The target is a DUF433 domain-containing protein from Planctomycetota. The site is a largely helical surface with adjoining loops, and the binder is an antibody Fv.

Target sequence: MTMTASWISKKPDRCGGDACIRETRIPVWVLVNYRRLGASDADVLRAYPGLTPADLEAAWEYAAASLAEIDSDIRENEEGAAGFVE

Starting design: VH: EVQLVQSGAEVKKPGESLKISCKGSGYNFKYLWIGWVRQMPGKGLEWMGDIWPKYDLITYSEKFKVQVTISADKSISTAYLQWSSLKASDTAMYYCARLAYVDGTQLMGPLGYWGQGTLVTVSS VL: DIVMTQTPLSLSVTPGQPASISCRSSQSVQLSGGLTLLHWYLQKPGQSPQLLIYKVSNRFSGVPDRFSGSGSGTDFTLKISRVEAEDVGVYYCSQSFLGLHTFGQGTKVEIK

Predicted starting complex, target first:
Amino acid sequence: MTMTASWISKKPDRCGGDACIRETRIPVWVLVNYRRLGASDADVLRAYPGLTPADLEAAWEYAAASLAEIDSDIRENEEGAAGFVE
Amino acid sequence: EVQLVQSGAEVKKPGESLKISCKGSGYNFKYLWIGWVRQMPGKGLEWMGDIWPKYDLITYSEKFKVQVTISADKSISTAYLQWSSLKASDTAMYYCARLAYVDGTQLMGPLGYWGQGTLVTVSS
Amino acid sequence: DIVMTQTPLSLSVTPGQPASISCRSSQSVQLSGGLTLLHWYLQKPGQSPQLLIYKVSNRFSGVPDRFSGSGSGTDFTLKISRVEAEDVGVYYCSQSFLGLHTFGQGTKVEIK
């Protein structure tokens, strides 16, 4: 197992199958969306001191390789928040 | 319409445990952060933390991190705030509040919807 | 924690006159890309807080246009162009930088 592989997990019963950083409940799509909203790595690390630069690099590498998945996660969650599901 | 309905007022003694609730309706409960805000008598608002029910992802204010437990039960659309041992200084009004969905995102938004408040009185 | 400081802490206003409330943050509440996560709330007597202005200057649904917000950097202002009796209460600024919230001390607005 590589360091990158151990830093991203997909557990059905934790994050509904969404990719998350290590054993955390922080979804990769959330981090990607923070970046798209204009957050830098420094902004994120300042707000969440439990995350490391390596955590963010793993998230970005995963997102780059899995863009369709991450975009689908963002779309699903934004539609759910807007109430379109119910 | 979005509604947050909180459990009723509590009168407790120091050292007792307590769990208060906030039931959300009129939206998809698991998709939006629910936060807790304390207001001590005659004082301002203090954000205590929040939970994203879909992920059971909890963020605490540093001040409150070891004082309370935040949780949620998605199956009944309910968030909780819990003390294992109340102190007289916990006497306050407690509000739950849901993040507003604005500008196409559920992230980093303001607290758009508020419960009616739960008054907790802790005295000997 | 980002400390939010409001001035003044109390205002007495003649009906129909303007009111202005200042809010300063101890550090930037702006993401590197420019988005500024500064909001304003009103708590009327005996009521829960309600959102007025989000992201510096956007009025929330149902908020009258006599309320406006402005500011940049660490300095922000809420203005009420003509204060009405229903505007009495305590006004709070707040920040939500990366999902972490803090409130100012509040500014009590009352009619004289």

All structures and outcomes here are model predictions, not experimental results. Numbering is sequential along each chain. Binder residues carry VH or VL, and residues without a prefix belong to the target.

At the start, VH covers the patch around P27, W29 and V30 and the stretch from N77 to A82. VL lies over G38, D43 and A47, and both chains reach Y34 and L37. Each step is compared with the running best, and its mutations are kept only if it ranks higher.

## Step 1: VH T105W

VH T105W ranks lower than the start. This CDR-H3 threonine only grazes N33 and L37, and tryptophan finds no lasting contact. The large ring probably has nowhere suitable to settle.

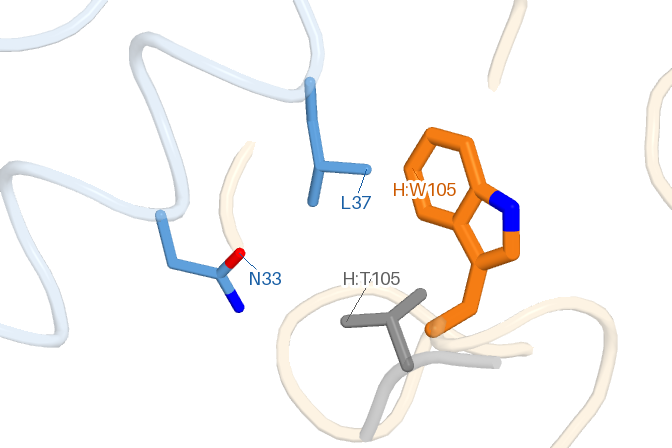
VH T105W near N33 and L37, with the old side chain gray, the new one orange and target residues blue. Each close-up shows one of several predicted models, with close polar atoms joined by dashes; the text goes by what most predictions agree on, which may be fewer bonds.

## Step 2: VH Q106A

With VH Q106A, predicted binding is essentially unchanged. Alanine gives up the glutamine's hydrogen bond to the N77 backbone and its packing against A81, while VH T105 gains contact with L37. The glutamine's contacts appear to be dispensable or easily offset.

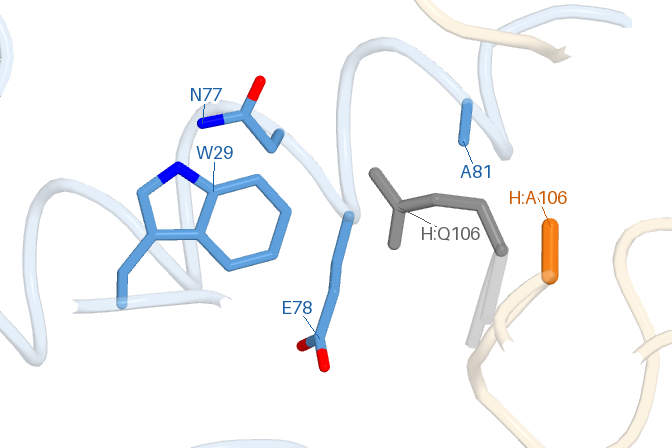
VH Q106A with W29, N77, E78 and A81.

## Step 3: VH Y31R and VL L35D

Together, VH Y31R and VL L35D come out far behind in the prediction. The CDR-H1 tyrosine lies across N77, G80 and A81, whereas arginine keeps only G80. In CDR-L1, aspartate loses the leucine's faint contact with L37. Both mutations bring charge to fairly nonpolar surfaces, a plausible cost, but their effects cannot be separated.

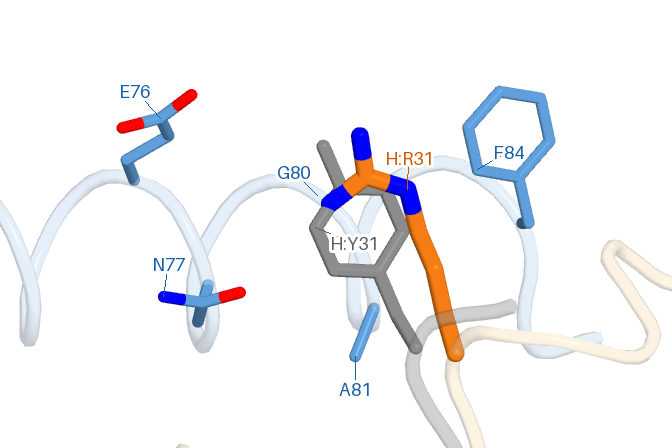
VH Y31R with N77, G80, A81 and F84.

## Step 4: VL Q27V

VL Q27V ranks about level with the start. The CDR-L1 glutamine hydrogen-bonds to R46, which valine merely brushes. That bond may be worth little because water can satisfy the arginine instead.

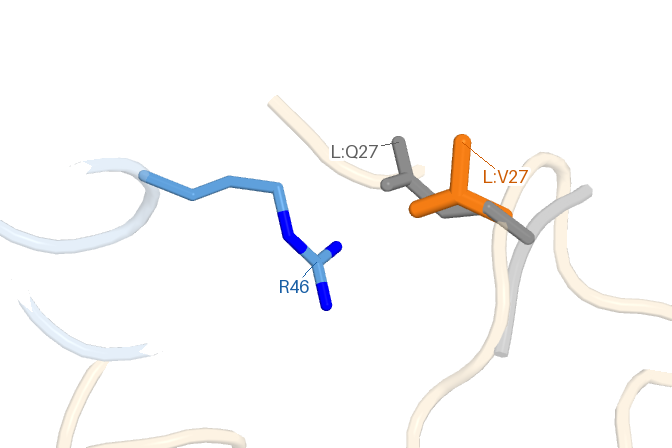
VL Q27V beside R46.

## Step 5: VH L57D

Predicted affinity holds steady with VH L57D. The CDR-H2 leucine rests against R25. Aspartate could in principle pair with that arginine, but it hardly makes contact, so a nearby opposite charge does not guarantee a salt bridge.

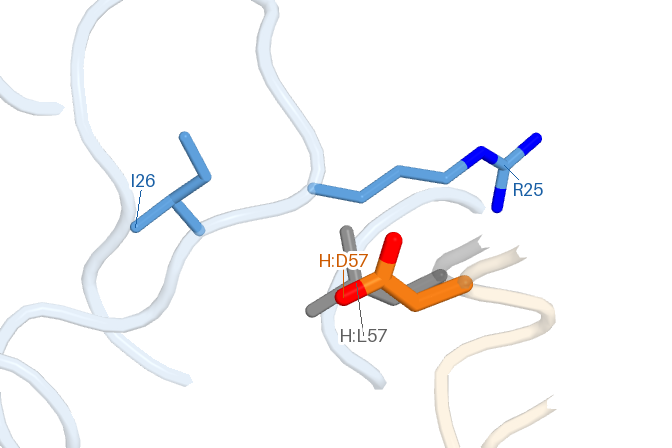
VH L57D with R25 and I26.

## Step 6: VH Y31I

The VH Y31I variant is predicted to bind worse. Isoleucine keeps G80 and A81 and adds F84, but loses N77. VH K54 also stops packing against N77, and VH Q106 loses its bond there. A flat aromatic ring seems to suit this surface better than a branched side chain.

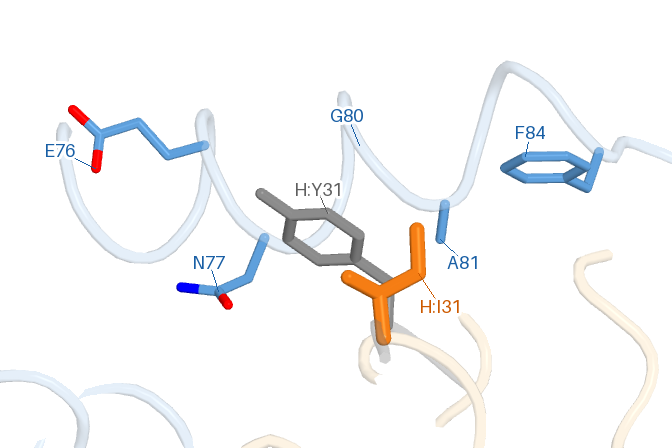
VH Y31I with N77, G80, A81 and F84.

## Step 7: VH Y101P and VH Q106P

Predicted affinity falls when VH Y101P and VH Q106P are combined. The prolines touch A81 and E78 respectively, but the hydrogen bonds to the target backbone disappear, as does the tyrosine's reach to A82. Proline also restricts the backbone and may distort CDR-H3, though neither mutation is tested alone.

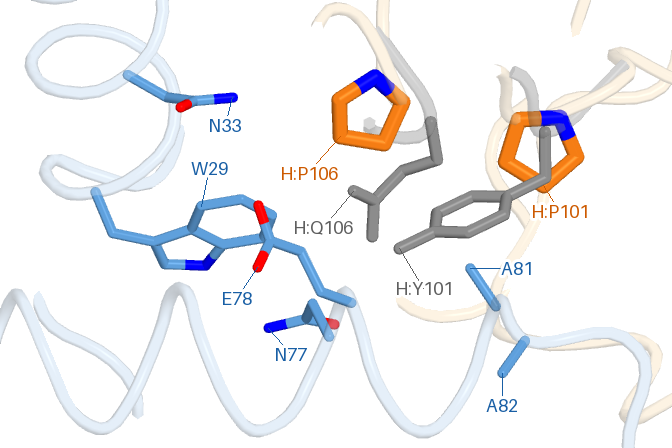
VH Y101P and VH Q106P with N77, E78, A81 and A82.

## Step 8: VH Q106A and VL F97I

Pairing VH Q106A with VL F97I leaves predicted binding about the same. Alanine again drops the bond to N77, and in CDR-L3 isoleucine loses the phenylalanine's contacts with D43 and R46. VL L35 meanwhile settles against L37. Neither original side chain looks essential.

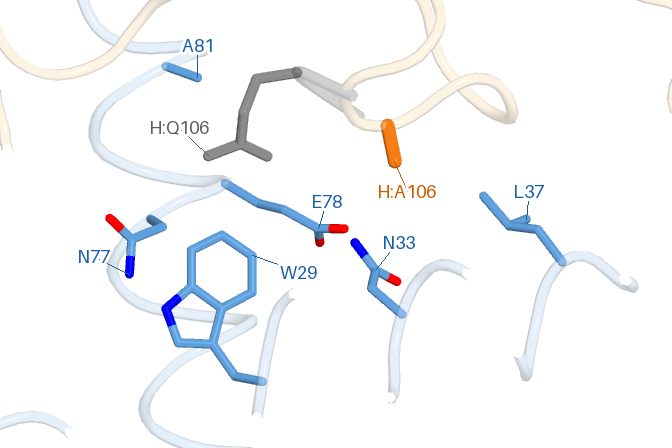
VH Q106A with N33, L37, N77 and A81.

## Step 9: VH W33P and VL L31G

VH W33P with VL L31G comes out roughly even. Neither residue at VH 33 holds a contact here, while glycine gives up the leucine's packing along L37, G38 and A39. New contacts, from VL L35 to L37 and from VL F97 to A39, may compensate.

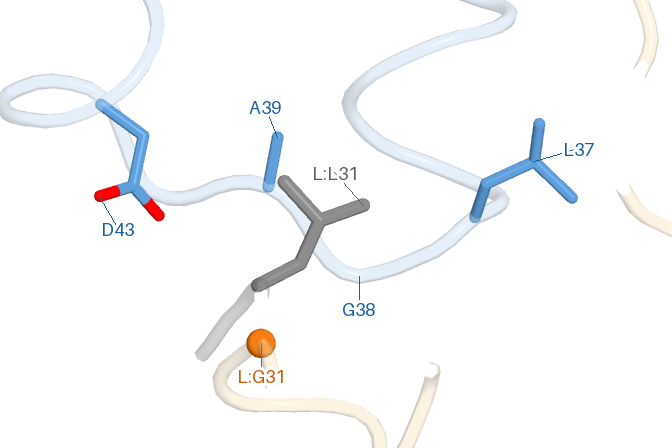
VL L31G with L37, G38 and A39.

## Step 10: VH L107I

The ranking scarcely moves with VH L107I. Both isomers sit against N33 and Y34, with isoleucine trading V30 for L37. This patch apparently accepts either hydrophobic shape.

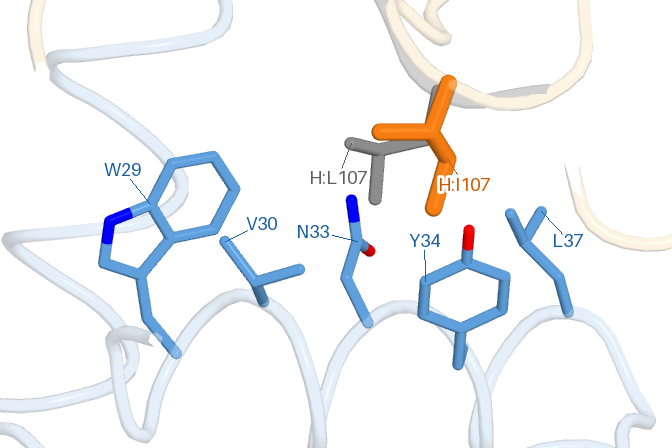
VH L107I with V30, N33, Y34 and L37.

## Step 11: VH G104N

Predicted binding is reduced by VH G104N. Both residues only skim E78, so the local contacts do not explain the result. Glycine may allow a CDR-H3 conformation that asparagine disturbs. Farther away, VH K54 loses its salt bridge to D18 and VH Y55 its hydrogen bond to N77.

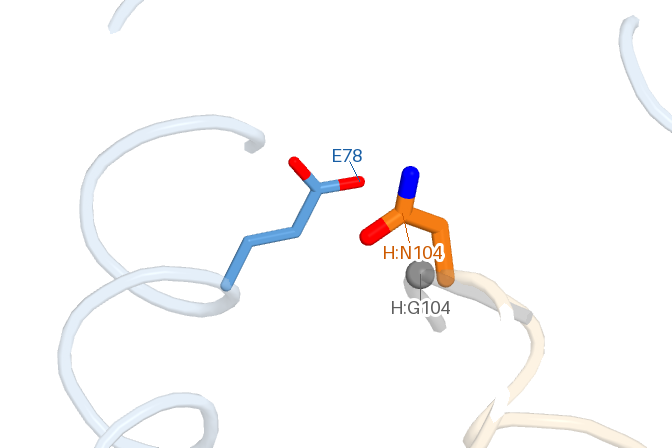
VH G104N beside E78.

## Step 12: VL S32H and VL F97I

VL S32H with VL F97I ranks higher and becomes the running best. Histidine keeps the backbone hydrogen bond to G38 and packs against that residue, giving up the serine's bonds to S40 and D43. Isoleucine only brushes R46, while neighboring VL L98 gains A39 and V44.

Glycine leaves the target backbone exposed, which may suit a larger side chain lying against it. Since VL F97I brings no gain in step 8, histidine is the likelier contributor, but no variant isolates it.

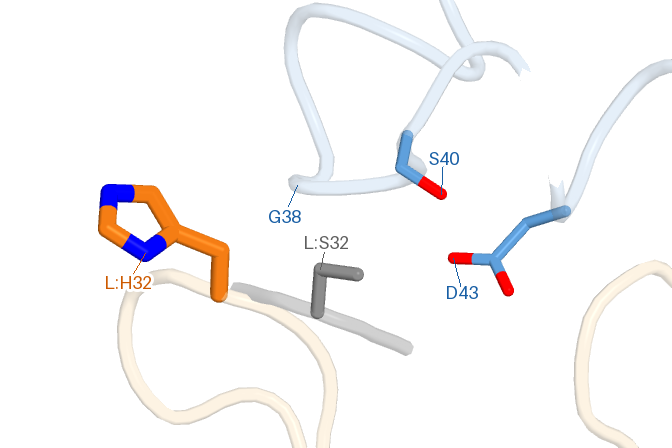
VL S32H with G38, S40 and D43.

## Step 13: VL V29L and VL L98V

Predicted affinity rises with VL V29L and VL L98V, and both are carried forward. VL 29 has no stable target contact before or after. At VL 98, valine retains D43 and A47 but sheds packing against Y34, A39 and V44. These losses do not explain the gain, which might come from better seating of the VL loops.

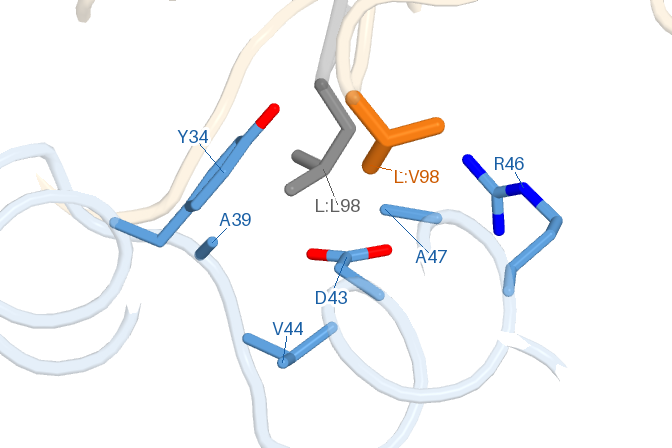
VL L98V with Y34, A39, D43, V44 and A47.

## Step 14: VL H32N

VL H32N ranks alongside the running best, so histidine stays. Asparagine preserves the backbone bond and packing at G38 and adds a hydrogen bond to its backbone. The shared contacts seem to matter more than the ring or the added bond.

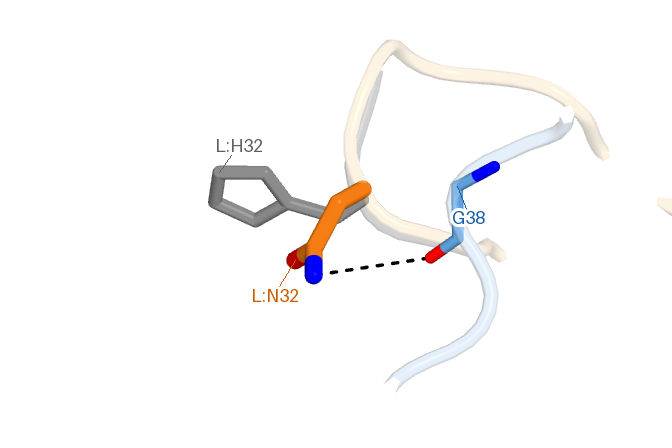
VL H32N beside G38.

## Step 15: VH W52L

VH W52L comes out ahead in the prediction and joins the running best. The CDR-H2 tryptophan lies against W29 and V30, whereas leucine has no persistent target contact. Around it, VH W33 now reaches V30, VH Y55 packs against D18 and VH L57 meets I26, although some contacts with N77 and Y48 lapse. Removing bulk may let these neighbors fit better.

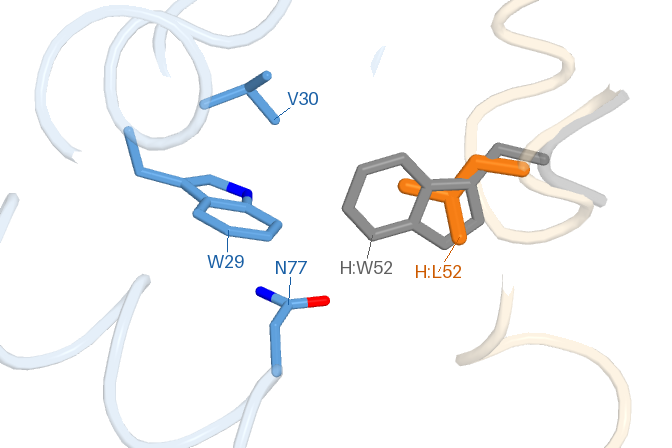
VH W52L with W29, V30 and N77.

## Step 16: VH Y101L and VL H32R

Predicted binding is effectively unchanged by VH Y101L with VL H32R, and neither is kept. Leucine holds A81 and A82 but loses E78, while arginine reproduces the histidine's contacts with G38. Both positions appear tolerant when those contacts survive.

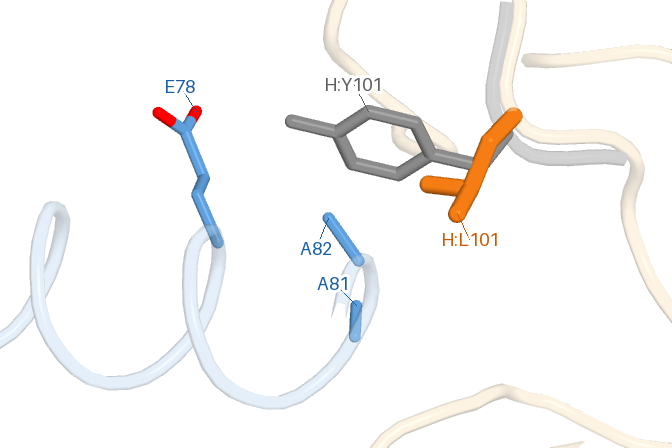
VH Y101L with E78, A81 and A82.

## The overall best

The best design comes from step 15 and ranks far higher than the start, with a confidently predicted interface. It carries VH W52L, VL V29L, VL S32H, VL F97I and VL L98V.

Final design: VH: EVQLVQSGAEVKKPGESLKISCKGSGYNFKYLWIGWVRQMPGKGLEWMGDILPKYDLITYSEKFKVQVTISADKSISTAYLQWSSLKASDTAMYYCARLAYVDGTQLMGPLGYWGQGTLVTVSS VL: DIVMTQTPLSLSVTPGQPASISCRSSQSLQLHGGLTLLHWYLQKPGQSPQLLIYKVSNRFSGVPDRFSGSGSGTDFTLKISRVEAEDVGVYYCSQSIVGLHTFGQGTKVEIK

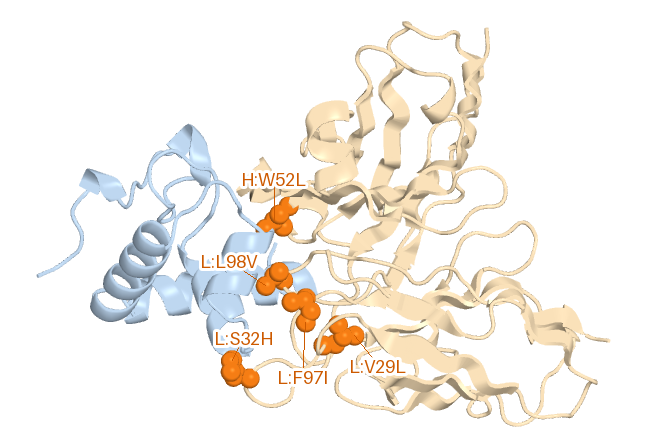
The final complex, with the target pale blue, the binder pale orange and side chains that differ from the start as orange spheres.

## What this target wants

The predictions favor tyrosine at VH 31, lying over N77, G80 and A81. Nearby, VH 101 can cover A81 and A82 with tyrosine or leucine, and VH 107 can meet N33 and Y34 with leucine or isoleucine. VH Y55 combines packing and hydrogen bonds around D18 and W29, and VH M108 covers Y34 and L37. Neither is varied, so their importance is inferred from contacts alone.

In VL, the favored designs hold G38 through both a backbone bond and packing from VL 32, where histidine, asparagine and arginine all serve. Smaller aliphatic residues are favored at VH 52 and, as parts of paired mutations, at VL 97 and VL 98.

The predictions argue against tryptophan at VH 105, asparagine in place of VH G104, paired prolines at VH 101 and VH 106, and especially arginine at VH 31 combined with aspartate at VL 35. Overall, they appear to reward a close fit more than extra bulk or additional hydrogen bonds.